Student: A phenylalanine sits on one strand of this site, amid a mix of hydrophobic and charged residues. The target is 8-oxo-dGTP diphosphatase from Alicyclobacillus: MFSRAIEWEWFPFSAAREPAAILAVIPFSGGWIWVKHPQRGWELPGGKRESNEPPEQALRREVFEEAGALITNPQLIMQYLVPVEKDSFHVKWVYLCELEDIQKRPASSEIVDVRCFRPTPSPDMVKDRPDMSFVVKDGVYTELYRKLAKNFFEKN

The starting design is a 92-residue minibinder: MKIDIKRLNKLINSQLNLISGIDTGGDQDLIIAIFRLKRAYDKGDEEKELQKALVDILEFVDKHREKMPEEALKLLEENKDFVEEVKEAYNQ

This is the structural model for those sequences.
């Protein structure tokens, strides 16, 4: 089994690291909000932080640019590492967010579709679907699903 | 005169279950309509927002009629008089 993520840690972190990118889990209507990248396919909203951009500002910018989503009450829930070169890696932070509003995404957005998958697809379904981005075909999505999606479905 | 809120809610949810997976080439009108519905439940201001949600869903279905599952179209036809009643109530 292959995973791009080499390790992850649920909040609270033993050592917080400066994130290069963020990822958003936005539960809504019994599912999660997903975005479709034109080349990669369906994935969770997120993206790279800009130089000197606070992580929550990057979060709000990316979810709006990609999904037209305005979020509230972001909770930092996970830190994970993705290898990029020998001896280096990107740090990613995952936020659990509440949807405050949703609008049409900006015309400048590279994202070609936005959906609430209800329920959010299981890791096995993600791995089997060619229209799913390989960036969600890893152990991090599996952990997010196991902990967050199961709680949503079991409680209602 | 008065809209059957239970029936309206059931129709909306049934229709959403039938159409929410359709590939429309990026049309966000449906996810926005679903959000409006959820917000109405949270605020308790549900009759007018449920009426608007149905109207928005009908517009989405009409816009993408070629892609609609047969069952989605049948459900609206089976409820045709009720759908018209809701549309009339919303426009007042």
């Amino acid at each position: 089994m292959f995973s791009r993520a080499i390790e992850w840690e649920w909040f609270p972190f033993s050592a917080a690291r400066e994130p290069a990118a963020i990822l958003a889990v936005i539960p809504f209507s019994g599912g999660w909000i997903w975005v479709k990248h034109p080349q990669r396919g369906w994935e969770l909203p997120g993206g790279k932080r800009e130089s000197n951009e606070p992580p929550e500002q990057a979060l709000r910018r990316e979810v709006f640019e990609e999904a037209g989503a305005l979020i509230t009450n972001p909770q930092l829930i996970m830190q994970y590492l993705v290898p990029v070169e020998k001896d280096s890696f990107h740090v990613k932070w995952v936020y659990l967010c509440e949807l405050e509003d949703i609008q049409k995404r900006p015309a400048s957005s590279e994202i070609v579709d936005v959906r609430c998958f209800r329920p959010t697809p299981s890791p096995d379904m993600v791995k089997d679907r060619p229209d799913m981005s390989f960036v969600v075909k890893d152990g991090v999505y599996t952990e997010l699903y196991r902990k967050l999606a199961k709680n949503f479905f079991e409680k209602n | 005169m008065k809209i059957d809120i239970k029936r309206l809610n059931k129709l909306i949810n049934s229709q959403l279950n039938l159409i929410s997976g359709i590939d429309t080439g990026g049309d966000q009108d449906l996810i926005i309509a679903i959000f409006r519905l959820k917000r109405a439940y949270d605020k308790g201001d549900e009759e007018k927002e449920l009426q608007k949600a149905l109207v928005d869903i009908l517009e989405f279905v009409d816009k993408h009629r070629e892609k609609m599952p047969e069952e989605a179209l049948k459900l609206l036809e089976e409820n045709k008089d009720f759908v018209e009643e809701v549309k009339e109530a919303y426009n007042q």

How do they meet?

Tutor: Mainly through the binder's helix 2, which lies against that phenylalanine, target F28, and the stretch from L99 to R105. Every structure and every gain, loss or tie here is a computed estimate, with nothing measured. Each mutant is compared with the parent, the best design so far.

Student: What does the binder edit I32H do?

Tutor: It ranks lower. I32, on helix 2, rests against target I102 and Q103. Histidine is more polar and differently shaped, so it may fit poorly, but the mutant has no reliable pose to inspect.

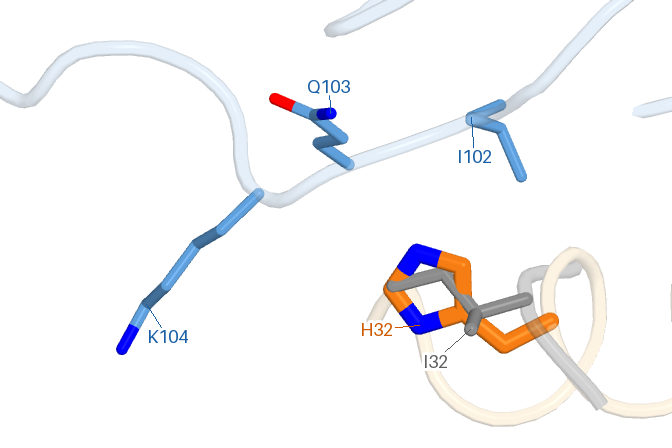
I32H near target I102, Q103 and K104, with the old side chain gray, the new one orange and target residues blue. In every panel, a dashed line is a polar contact in that particular model; the discussion ignores those that don't recur across predictions.

Student: And F35M, one turn along?

Tutor: The ranking holds about level. F35 covers target F28 and L99 through I102. Flexible, hydrophobic methionine keeps that patch except E100, though some contacts elsewhere drop away. The starting design stays the parent.

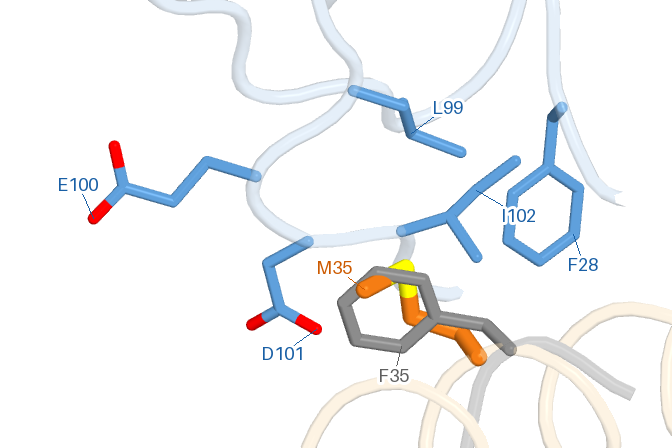
F35M beside target F28 and L99 through I102.

Student: What about F35L?

Tutor: That is predicted to weaken binding, and no dependable pose emerges. Leucine is hydrophobic too, but shorter and branched, so it may not span the patch as phenylalanine and methionine do.

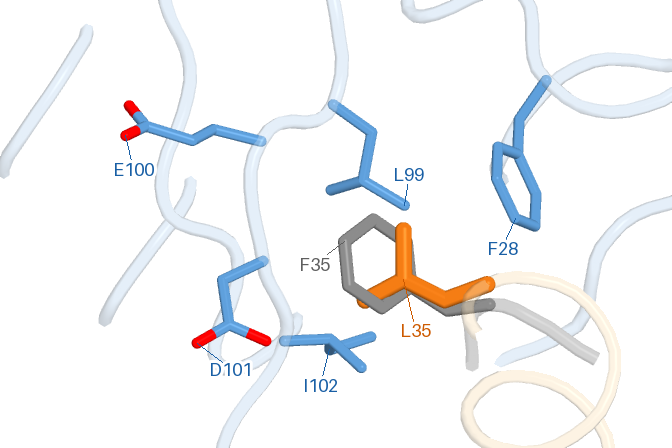
F35L with target F28, L99 and I102.

Student: How does I31Q fare?

Tutor: It ranks far lower. I31, also on helix 2, nestles against target I102, R115 and C116. A polar amide is probably costly to bury there, though the mutant's placement is too uncertain to confirm that.

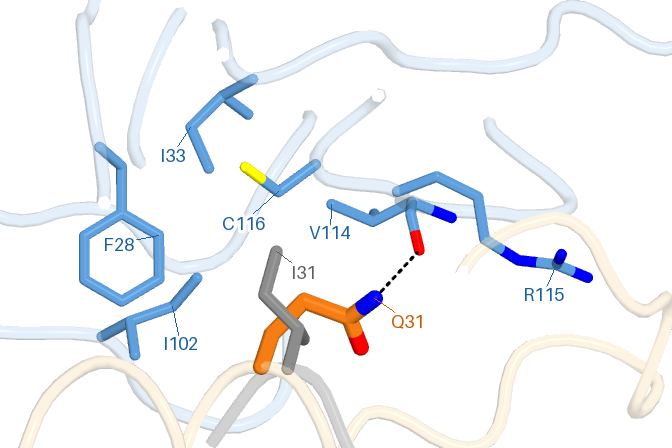
I31Q among target I102, R115 and C116.

Student: What happens with T24S?

Tutor: The modelled interaction gets much stronger, and this becomes the parent. T24, in the loop before helix 2, has no lasting target contact, whereas S24 hydrogen-bonds to target D113. The binder also shifts: its N13 reaches target R118 and E154, and its K38 bonds to the backbone of target C116, while its G26 and Q28 give up backbone-mediated hydrogen bonds. The gain may owe more to this repositioning than to serine's own bond.

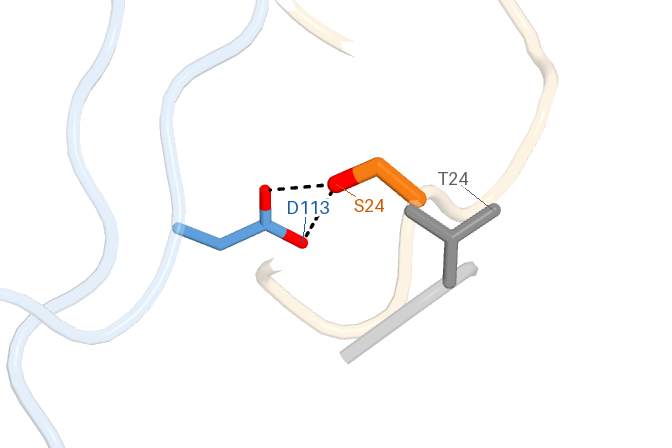
T24S next to target D113.

Student: And F35Y on that parent?

Tutor: It ranks about the same and isn't kept. The ring still meets target F28, L99 and I102, now touches D101, and bonds through its hydroxyl to the E100 backbone. Binder R39 loses its salt bridge to D101, which may cancel the benefit.

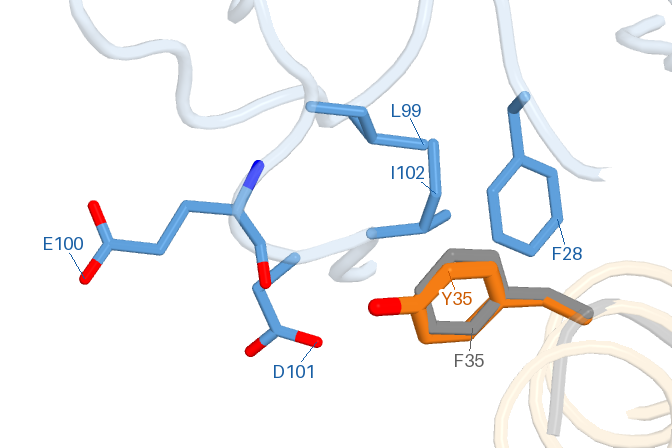
F35Y facing target F28 and L99 through I102.

Student: What does Y41D do?

Tutor: It is predicted to weaken binding greatly. Y41, late in helix 2, lies against target K155 and makes a backbone hydrogen bond with it. Aspartate might seem a natural partner for lysine, yet it holds no contact. The pose shifts, and binder N13, K38 and R39 lose contacts too.

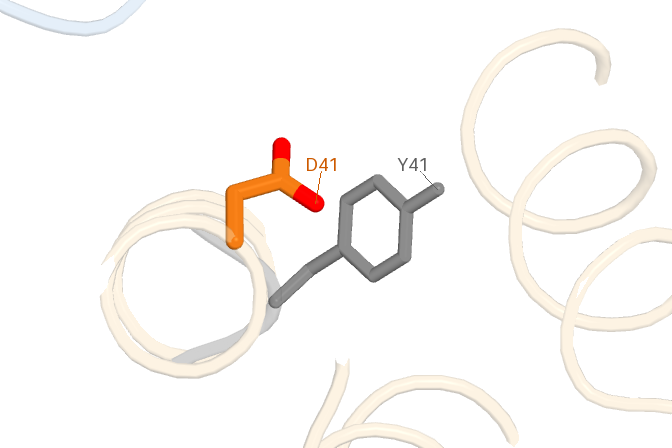
Y41D, with the old binder laid onto the new pose and no target residue close enough to draw.

Student: How about D23K?

Tutor: The predicted binding is essentially unchanged, so the parent stays. Loop residue D23 sits near the like-charged target D113. Lysine removes that pairing but finds no partner, and binder S24 loses its bond to D113. These effects may offset each other.

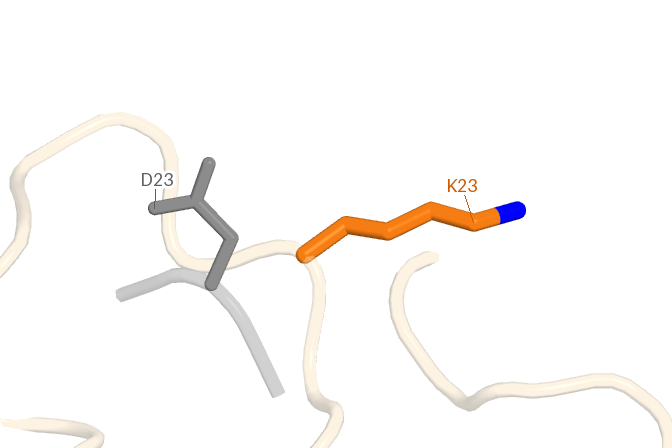
D23K, with the old binder laid onto the new pose and no target residue near enough to show.

Student: And Y41R?

Tutor: This mutant ranks lower. Arginine also lets go of target K155. The binder moves, regaining the starting design's G26 and Q28 hydrogen bonds while losing those of N13 and S24. Since either charge does worse, the tyrosine ring probably helps hold the newer pose by lying along the lysine's hydrocarbon chain.

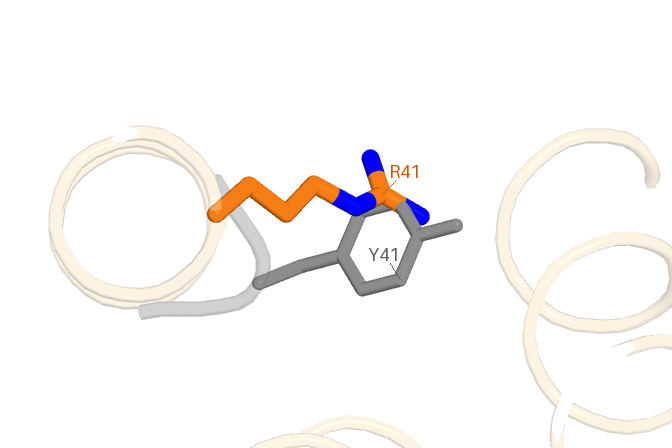
Y41R, with the old binder overlaid on the new pose and no target residue within drawing range.

Student: What comes of R39F?

Tutor: It ranks higher and is carried forward. R39, on helix 2, touches target F28 and forms a salt bridge with D101. Phenylalanine gives up the bridge but spreads across F28, L99, E100 and D101, and binder F35 now reaches target R115. Covering this partly hydrophobic surface seems worth more than the charge pair.

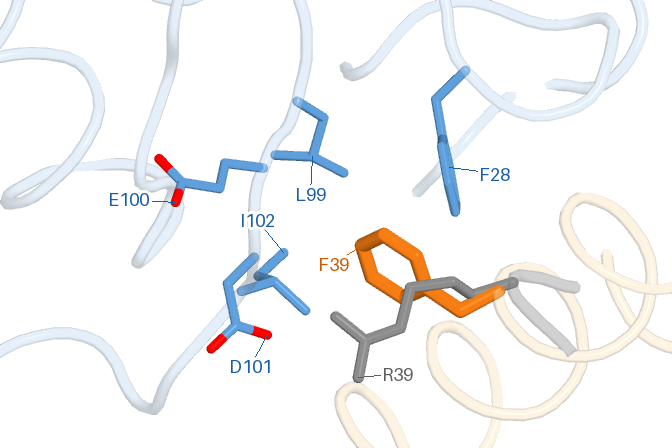
R39F against target F28, L99, E100 and D101.

Student: What about G26Y?

Tutor: The modelled interaction gets much weaker. G26, in the loop, only grazes target V112 and D113. Tyrosine makes new contacts with target S29 and C116, but in a shifted pose where binder N9, N13 and F35 lose contacts. The loop may need glycine's small size or backbone freedom.

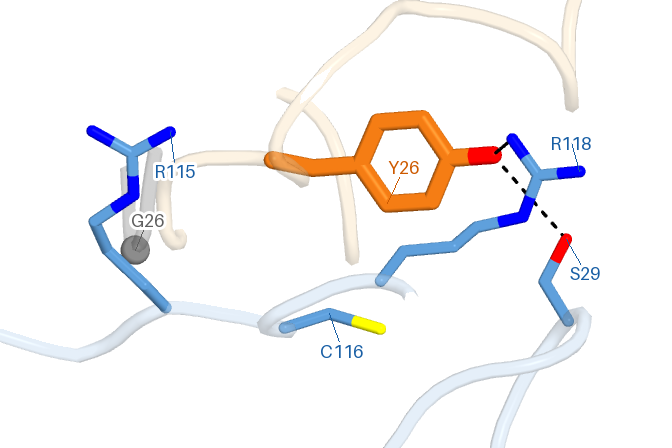
G26Y near target S29, R115, C116 and R118, with the old binder laid onto the new pose.

Student: And K38M?

Tutor: It is predicted to strengthen binding, giving a new parent. K38, on helix 2, lies against target F28, S29 and C116 and bonds to the C116 backbone. Methionine loses that bond but keeps those neighbours and adds R118. An uncharged chain of similar length plausibly suits a spot between an aromatic ring and a positive arginine.

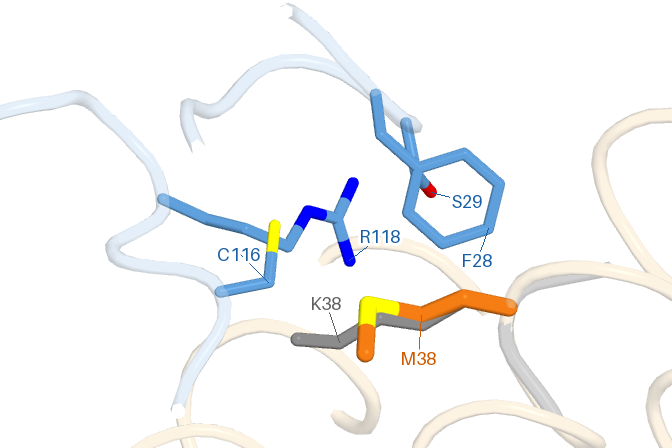
K38M among target F28, S29, C116 and R118.

Student: How does F35L do in this setting?

Tutor: It ranks lower again. F35 now contacts target F28, I33, L99, I102, V114, R115 and C116. Leucine loses I33, L99 and R115, which supports the idea that it lacks the reach.

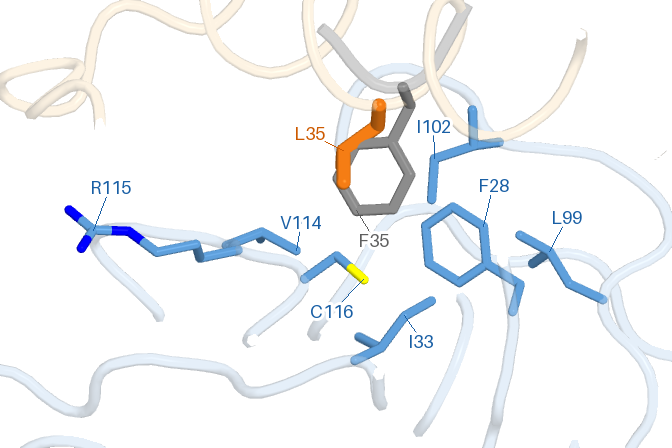
F35L surrounded by target F28, I33, L99, I102 and V114 through C116.

Student: What does M38P do?

Tutor: The modelled interaction weakens. Proline still touches target F28 and S29 but falls short of C116 and R118. It may also distort the helix, as binder F39, D42 and G44 lose contacts.

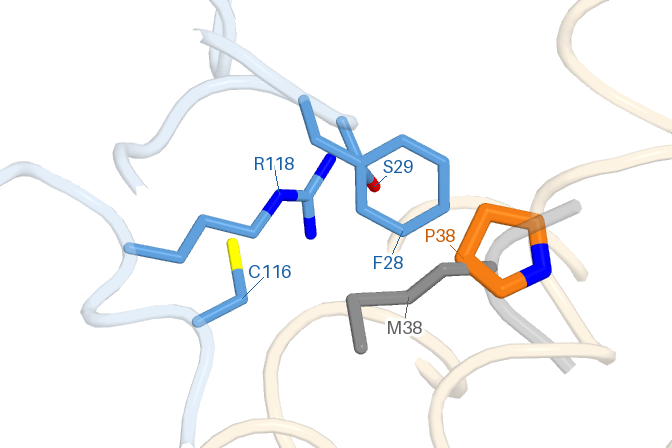
M38P beside target F28, S29, C116 and R118.

Student: And N13D, on helix 1?

Tutor: The ranking hardly moves, and the parent stays. N13 hydrogen-bonds to target R118 and touches E154. Aspartate forms a salt bridge with R118 but leaves E154, whose like charge may offset the gain.

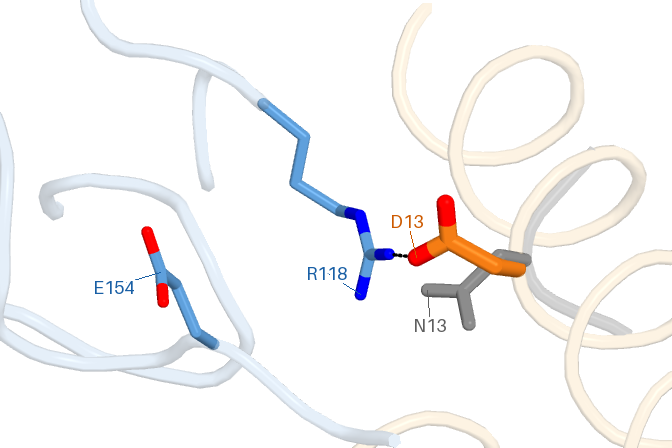
N13D with target R118 and E154.

Student: What about N9H?

Tutor: It ranks about level and isn't kept. N9, on helix 1, only brushes target K155 and N156, and histidine makes no lasting contact. Binder Y41 and G44 lose their backbone bonds to K155 and M38 leaves R118, so the contacts don't explain the tie.

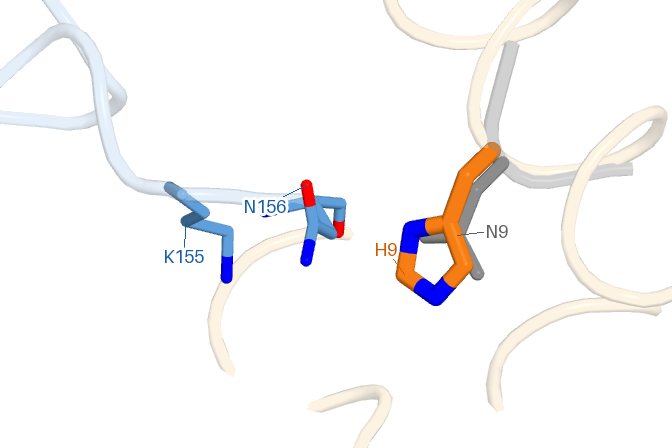
N9H near target K155 and N156.

Student: Which design is best overall?

Tutor: The one carrying T24S, R39F and K38M, which ranks far higher than the start and has a confidently predicted interface: MKIDIKRLNKLINSQLNLISGIDSGGDQDLIIAIFRLMFAYDKGDEEKELQKALVDILEFVDKHREKMPEEALKLLEENKDFVEEVKEAYNQ

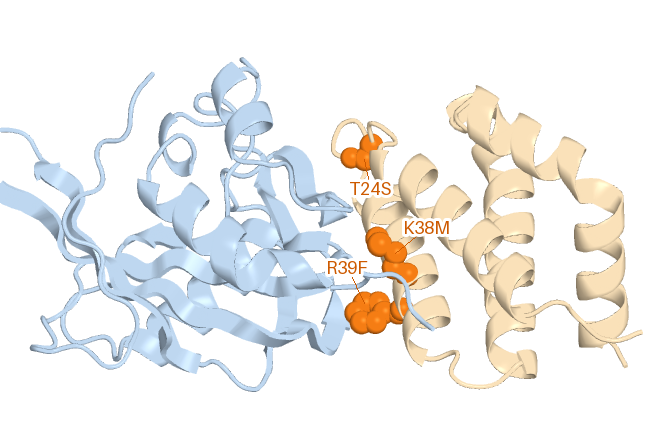
The whole final complex, with the target pale blue, the binder pale orange and side chains that differ from the start as orange spheres.

Student: So what does this target want from a binder?

Tutor: The predictions favor a hydrophobic helix face over target F28, L99, I102 and C116. Binder position 35 needs reach: phenylalanine serves, with methionine and tyrosine matching it in earlier parents. Methionine at 38 and phenylalanine at 39 outrank the charged originals. Isoleucines at 31 and 32 beat the polar replacements tried, although I31 has no steady contact in the final pose.

Around that core, they favor tyrosine at 41 against target K155, serine at 24 near D113 and glycine at 26, with either asparagine or aspartate at 13 facing R118. They disfavor leucine at 35, proline at 38, either charge at 41 and a bulky ring at 26. An added hydrogen bond or salt bridge does not by itself promise a higher rank.